The binder covered a largely hydrophobic surface on the helix-turn-helix domain of an ISL3 family transposase from Kurthia. There the target's N-terminal helix met a group of strands, forming an aromatic patch bordered by charged residues.

Target sequence: MHTFFNIPRTIQLDFIDDILYATPKRDKICPCGGKRHLHHKKEQDIRHSYTYEYGTITIRLTMYYERCQTCHVTTRHDGGLDVIHKTTANYRKLVKTVATEHSLGHAANQFDVPKATIQGWMRE

Starting binder sequence: NLPLSAKFLIEFLKQGPSPEEVIEFVRSIKMKAGRVLLRRFKRNGSLSPEEIARVFEKYPGVQ

Predicted starting complex, target first:
């Protein structure tokens, strides 16, 4: 299942009410050696993948906002999916691949993403 | 109209997953249809697209 969705096994996956929930493990140990306290968490609908049969695969991802009690650094933890503007790195890679293999205009139409946004991702 | 979990399970099965991978996927479906499919898979060793569709039709939504 995790390989099928291209999601790390450190992220719990569940189908509840026809929604694919993705729940990462908390990262309670700071690199400094201190313990992180959960400040708050947020669920957000994130575009993660695409299939021609079913279109955009959206996950409901839990993100943790955690603060180290020792060094006071605040970190957003997204389970390693690299979430930017409701898209994962995996999703952005799929869009860029279609833009390269077909055209920028084809990718923009297929994924309903502005050409300028796709061009921005291709410069990363 | 099939729910996303049914559609993805059908597509997943086309990839020839191991029985353990099928069980893991079906257990992730947190509804009665998921529990029914798990029992049928453990009994029969397989699930067909038609069987999956009928189970989700009989047990729709969250229970």
């Amino acid at each position: 299942m995790h390989t099928f969705f291209n999601i790390p096994r450190t992220i719990q996956l569940d189908f509840i009410d026809d929604i694919l929930y993705a729940t990462p493990k908390r990262d309670k140990i700071c690199p400094c050696g201190g313990k992180r306290h959960l400040h708050h968490k947020k669920e957000q609908d994130i575009r993660h993948s695409y299939t021609y049969e079913y279109g955009t695969i959206t996950i409901r991802l839990t993100m943790y906002y955690e603060r180290c009690q020792t060094c006071h650094v605040t970190t957003r933890h997204d389970g390693g999916l690299d979430v930017i503007h409701k898209t994962t790195a995996n999703y952005r890679k799929l869009v860029k691949t279609v833009a390269t293999e077909h055209s920028l205009g084809h990718a923009a139409n297929q994924f309903d993403v502005p050409k300028a946004t796709i061009q921005g991702w291709m410069r990363e | 109209n099939l729910p996303l979990s049914a559609k993805f399970l059908i597509e997943f099965l086309k990839q020839g997953p191991s029985p353990e991978e099928v069980i893991e996927f079906v257990r992730s479906i947190k509804m009665k249809a998921g529990r029914v499919l798990l029992r049928r898979f453990k009994r029969n060793g397989s699930l067909s697209p038609e069987e999956i569709a009928r189970v989700f039709e009989k047990y729709p939504g969250v229970q």

Binder residues F8 and F12 in helix 1 and F25 in helix 2 lay over target residues M1, F4, F5 and F15, while binder S28 and K30 formed backbone hydrogen bonds with F15. Each variant was made from the best design at that point, called the template. All structures, and all gains, losses and ties in binding, were computational estimates rather than measurements.

## Variant 1: L4Y, E11W and V62R

Predicted binding by the L4Y, E11W, V62R variant trailed far behind that of the template. In binder helix 1, L4 had contacted target D18, and E11 had rested on target F4, close to the like charge of E53. Binder loop residue V62 had only grazed target D17. Any relief of charge repulsion was apparently outweighed, perhaps by the bulk of three larger side chains, but the variant could not be placed reliably on the target.

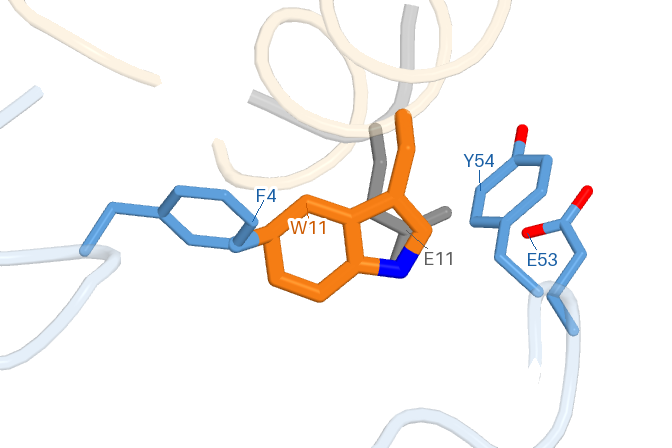
Binder edit E11W, with the old side chain in gray, the new one in orange, and target residues F4, E53 and Y54 in blue. These views use one predicted model apiece and draw its polar contacts as dashes; the description keeps to bonds found in a majority of the models.

## Variant 2: S5H, F8M and F25Y

Together, S5H, F8M and F25Y greatly weakened predicted binding. All three binder positions had touched target F15, with F8 also reaching target F4, F5, Y54 and I57. No dependable model of the new complex emerged. Crowding by histidine, loss of a ring at position 8 or burial of the tyrosine hydroxyl could each have contributed.

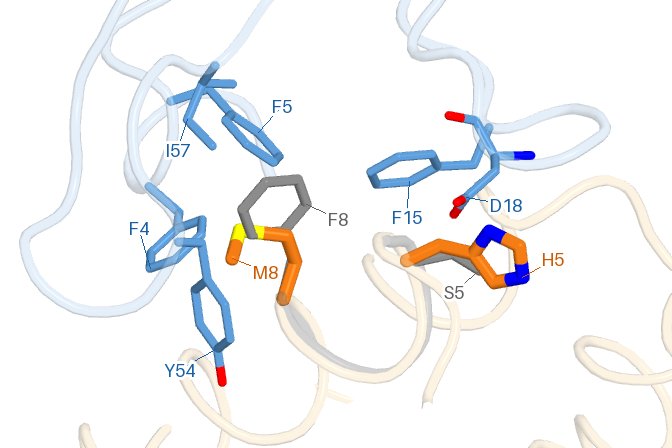
Binder edits F8M and S5H with target F4, F5, F15, D18, Y54 and I57.

## Variant 3: F12I

With F12I, predicted binding went down. From helix 1, the phenylalanine had covered target M1 and F4. The position of the isoleucine at the interface was uncertain, but its shorter, branched side chain probably could not span the same two residues.

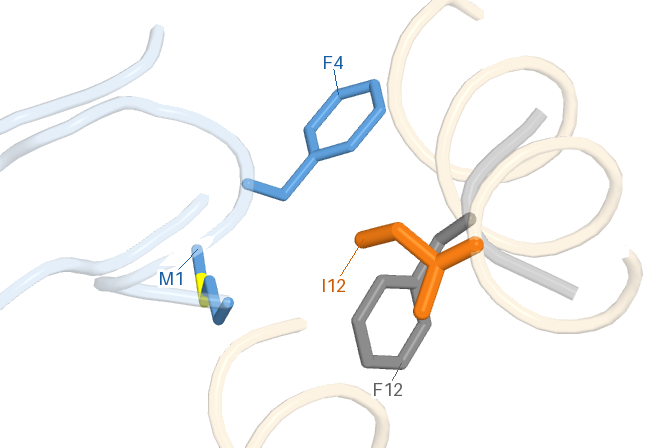
Binder edit F12I with target M1 and F4.

## Variant 4: E24L and S28M

Modelled binding by the E24L, S28M variant fell short of the template's. In helix 2, leucine gave up the salt bridge from E24 to target R9 and only brushed target M1. Methionine kept the contacts of S28 and added packing against target F5, L13, D14 and F15, while binder F25 shifted from target F15 to F4. The added packing apparently did not repay the lost charge pair or the rearrangement.

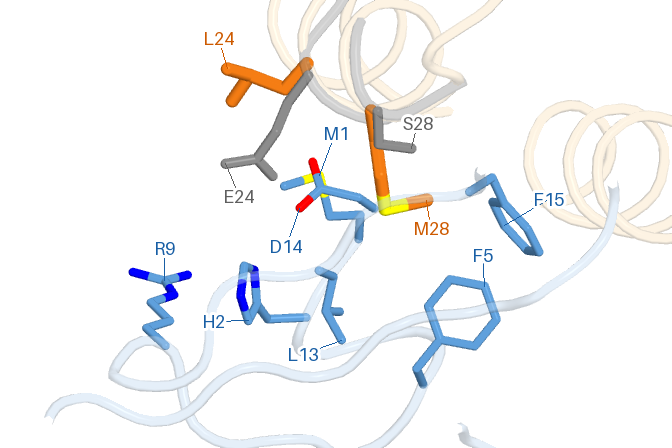
Binder edits S28M and E24L with target residues including M1, R9, L13 and F15.

## Variant 5: F25Y, I29V and K30Q

Introducing F25Y, I29V and K30Q sharply reduced computed binding. Binder F25 had sat against target M1, F5 and F15. In the following loop, I29 had made little contact, whereas K30 had lain along target I16 and formed a salt bridge with D14. Neutral glutamine could not supply that charge, although with three edits and no trustworthy structure the cause remained open.

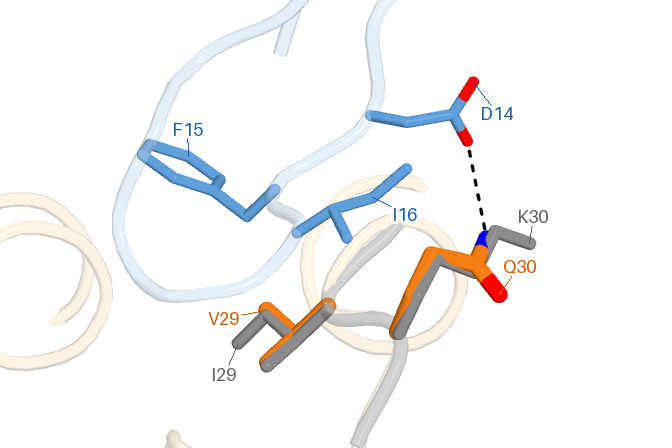
Binder edits K30Q and I29V with target D14, F15 and I16.

## Variant 6: P3V, E24A and K30I

After P3V, E24A and K30I, predicted binding dropped steeply. Binder P3, just before helix 1, had touched target D18, while E24 and K30 had paired with target R9 and D14, respectively. The new contacts could not be established, but removing both salt bridges at once was a plausible cause.

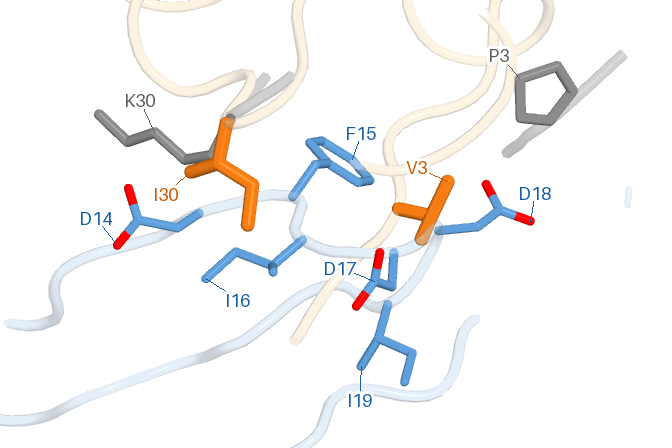
Binder edits K30I and P3V, laid onto the template's pose, with target residues D14 through I19.

## Variant 7: F8S, F12E and V62Y

Computed binding by the F8S, F12E, V62Y variant was far below the template's. Both helix 1 phenylalanines had packed against target F4 and its hydrophobic neighbours, whereas V62 was peripheral. The variant had no well-defined placement. A small polar serine and a charged glutamate were presumably poor partners for so nonpolar a surface.

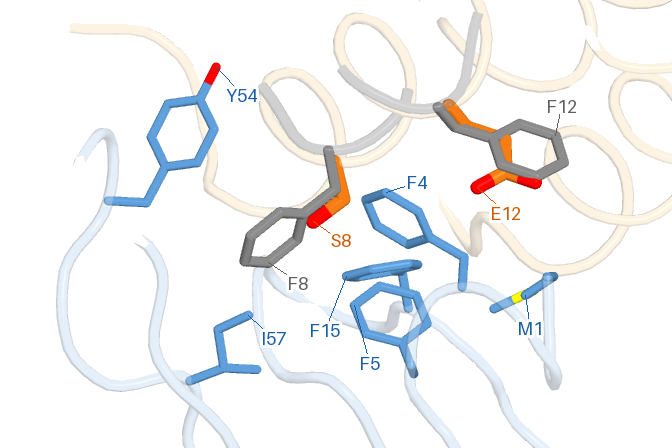
Binder edits F8S and F12E, laid onto the template's pose, with target M1, F4, F5, F15, Y54 and I57.

## Variant 8: S5V and F8I

The helix 1 edits S5V and F8I weakened predicted binding. Valine stayed against target F15 and gained a backbone hydrogen bond to D18. Isoleucine retained target F4, F5 and Y54 but lost F15 and I57. Elsewhere, binder L4 moved its packing from target D18 to Y54, binder F12 lost target M1, and binder F25 lost target F5. Two β-branched residues, bulky close to the backbone, may have changed how the helix was seated.

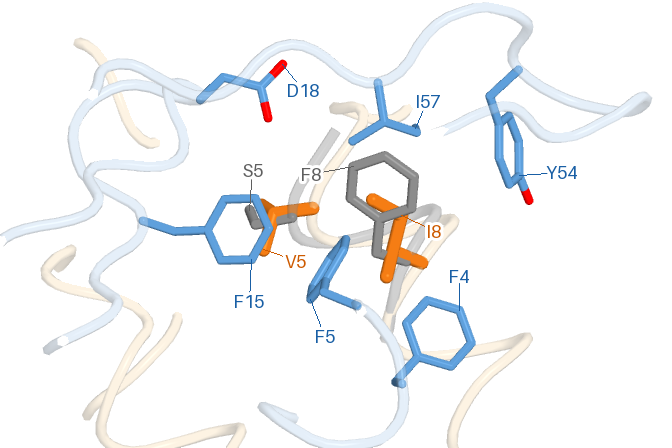
Binder edits F8I and S5V with target F4, F5, F15, D18, Y54 and I57.

## Variant 9: L4K

With L4K, predicted binding stayed about the same. Like leucine, lysine at the start of helix 1 packed against target D18 and made a backbone hydrogen bond to it. That bond presumably did not depend on the side chain, and the added charge formed no salt bridge. The edit was not retained.

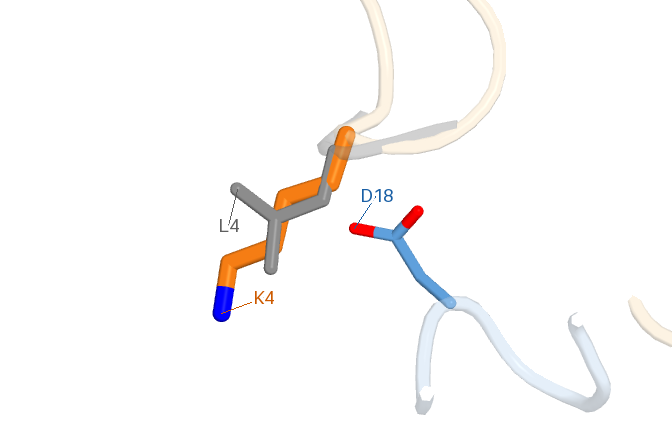
Binder edit L4K with target D18.

## Variant 10: E11D, F25R and V62K

Predicted binding by the E11D, F25R, V62K variant lagged far behind the template's. Aspartate shortened a side chain that had reached target F4, and lysine altered the margin near target D17. Arginine put a charge where F25 had met target M1, F5 and F15. This seemed the likeliest problem, though there was no reliable structure to support the inference.

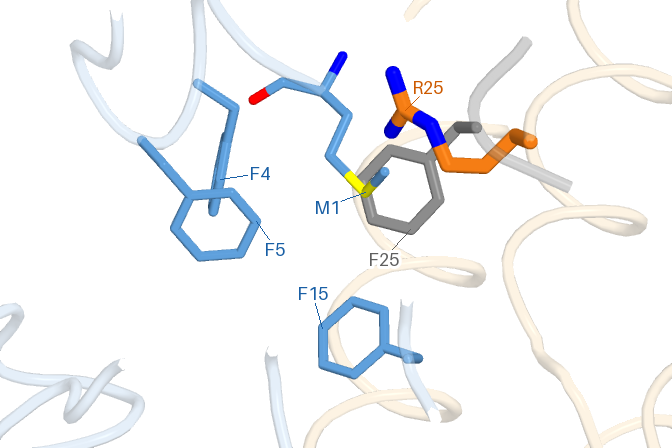
Binder edit F25R with target M1, F4, F5 and F15.

## Variant 11: F8L

The single edit F8L strengthened predicted binding. Leucine kept contact with target F4, F5 and F15 while releasing Y54 and I57. Binder F25 gained target F4, and binder L4 stopped packing against target D18. Unlike isoleucine in variant 8, leucine still reached F15, suggesting that fit among the target's phenylalanines mattered more than breadth of contact. This variant became the template.

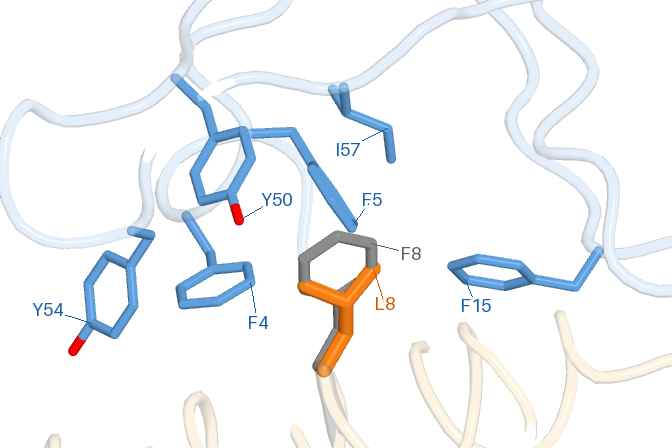
Binder edit F8L with target F4, F5, F15, Y50, Y54 and I57.

## Variant 12: F12L, E24L and S28F

With F12L, E24L and S28F, modelled binding declined. Binder L12 kept target F4 but lost M1, and binder L24 lost the salt bridge to target R9. The new phenylalanine spread over target M1, F5, L13, D14, F15 and L20, but without the backbone hydrogen bond to F15.

Although helix 1 gained contacts with target D18, T51 and I57, binder F25 left target F15 and binder K30 lost its salt bridge to target D14. The large ring may have displaced its neighbours from the strand.

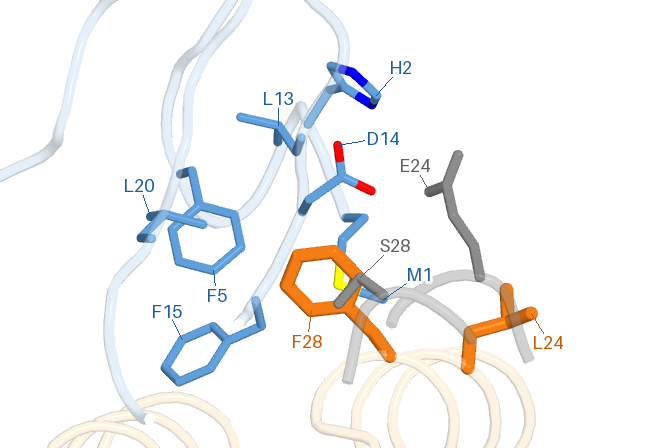
Binder edits S28F and E24L with target residues including M1, L13, D14, F15 and L20.

## Variant 13: K30S

Predicted binding by the K30S variant was much weaker than the template's. This loop lysine had lain along target D14, F15 and I16, pairing its charge with D14 and its backbone with F15. Serine could in principle keep the backbone bond, yet no credible complex was obtained. Because the edit was made alone, it pointed to a need for lysine's length, its charge or both.

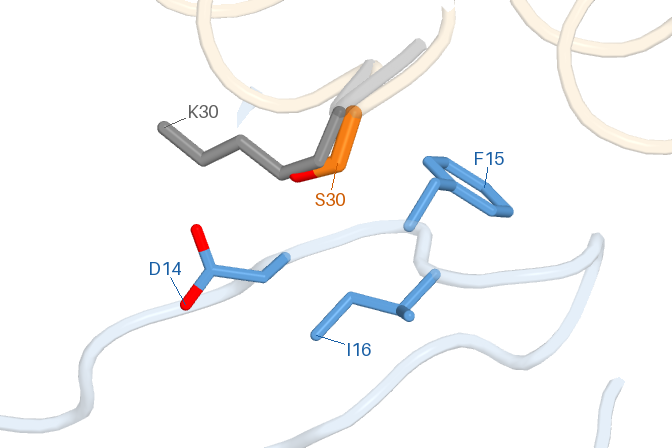
Binder edit K30S with target D14, F15 and I16.

## Variant 14: I29V, K30Y and V62P

The loop edits I29V, K30Y and V62P severely weakened computed binding. In the template, I29 had skimmed target F15 and V62 had rested on target D17. The variant's placement was unresolved, but tyrosine could not reproduce the salt bridge from K30 to target D14. The result was consistent with bulk being no substitute for lysine, though the other edits may have contributed.

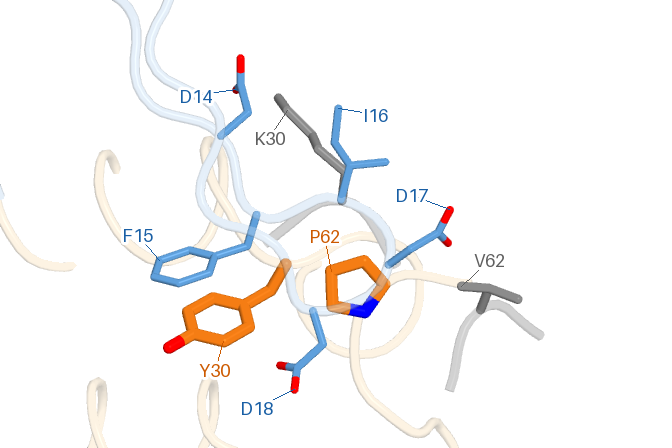
Binder edits K30Y and V62P, laid onto the template's pose, with target residues D14 through D18.

## Variant 15: L4I, Q15Y and F25I

After L4I, Q15Y and F25I, predicted binding fell sharply. In this template, binder L4 had contacted target F15 and I57, binder Q15 had touched target F4, and binder F25 had bridged target M1, F4, F5 and F15. The new interface could not be defined. Isoleucine may have been too small to replace that ring, although F25 was never edited alone.

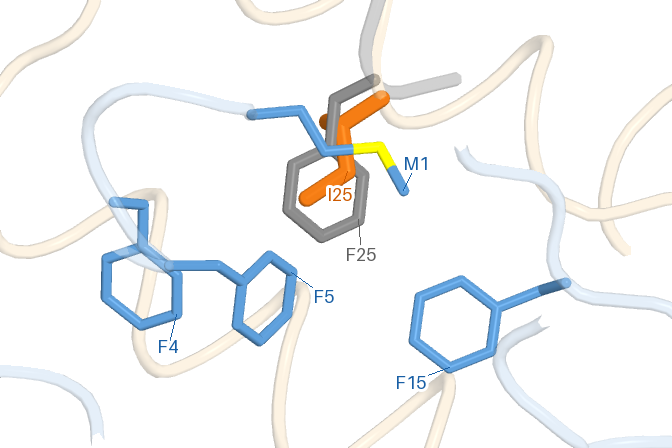
Binder edit F25I with target M1, F4, F5 and F15.

## Variant 16: S5A and M31S

Predicted binding by the S5A, M31S variant far surpassed that of the template. Alanine kept serine's packing against target F15 and its backbone hydrogen bond to D18, while binder loop position 31 made no persistent contact before or after. The contacts therefore did not explain the gain. Alanine may have stabilized helix 1 or better suited the aromatic surface, but neither edit was tested separately. Both were carried into the new template.

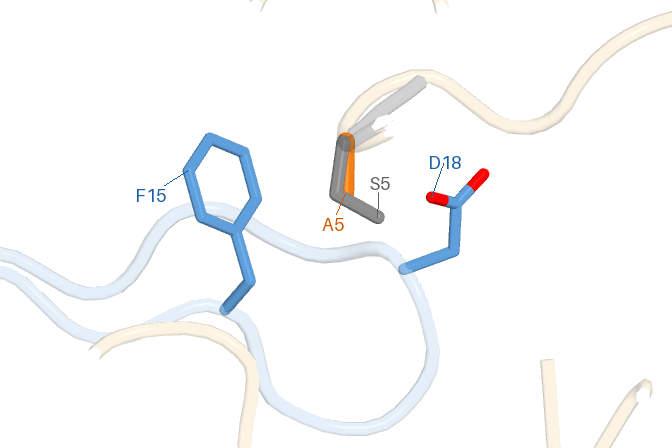
Binder edit S5A with target F15 and D18.

## Variant 17: S28I, S46R and P60A

Combining S28I, S46R and P60A strengthened modelled binding. In helix 2, isoleucine preserved the contact with target M1 and the backbone bond to F15, and added packing against L13 and F15. Binder loop positions 46 and 60 had no lasting contact with the target in either design. Binder Q63 gained a hydrogen bond to target D17 as binder V62 lost its packing there.

Unlike the earlier variants at position 28, this one retained E24, so it gained hydrophobic contact while keeping the salt bridge to target R9. That may explain the improvement, although the loop edits could have shared in it. All three were kept.

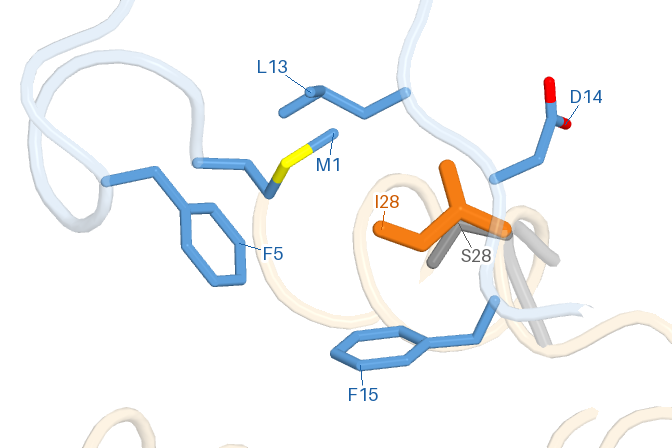
Binder edit S28I with target M1, F5, L13, D14 and F15.

## The resulting design

Variant 17 was the best design overall. It carried S5A, F8L, S28I, M31S, S46R and P60A, and its predicted binding was far stronger than that of the starting binder.

Final binder sequence: NLPLAAKLLIEFLKQGPSPEEVIEFVRIIKSKAGRVLLRRFKRNGRLSPEEIARVFEKYAGVQ

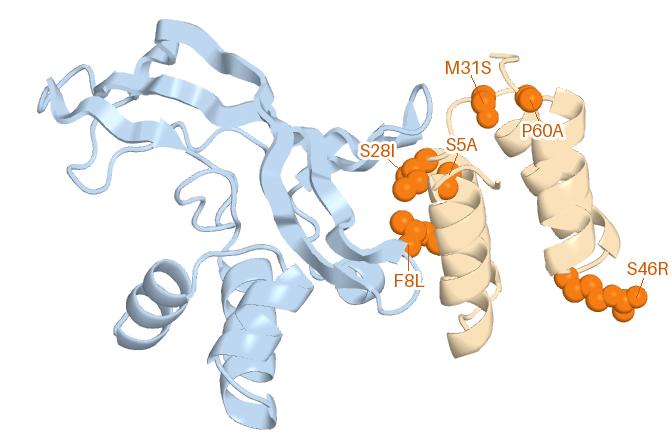
The whole final complex, with the target in pale blue, the binder in pale orange and the side chains that differ from the start as orange spheres.

The predictions favored a closely fitted hydrophobic cover for target M1, F4, F5 and F15. In the binder, this meant leucine at position 8 and phenylalanine at 12, both supported by single edits. Combined edits also pointed to alanine at 5, phenylalanine at 25 and isoleucine at 28.

Around this core, the favored design made backbone hydrogen bonds from binder positions 28 and 30 to target F15, and from positions 4 and 5 to target D18. It also paired binder K30 with target D14 and binder E24 with target R9, with the more direct evidence for the lysine. Binder position 4 tolerated either leucine or lysine in the starting design.

The predictions argued against replacing K30, shrinking F12, putting polar or charged side chains on the aromatic patch, or adding bulk at the expense of the salt bridges and backbone pairing.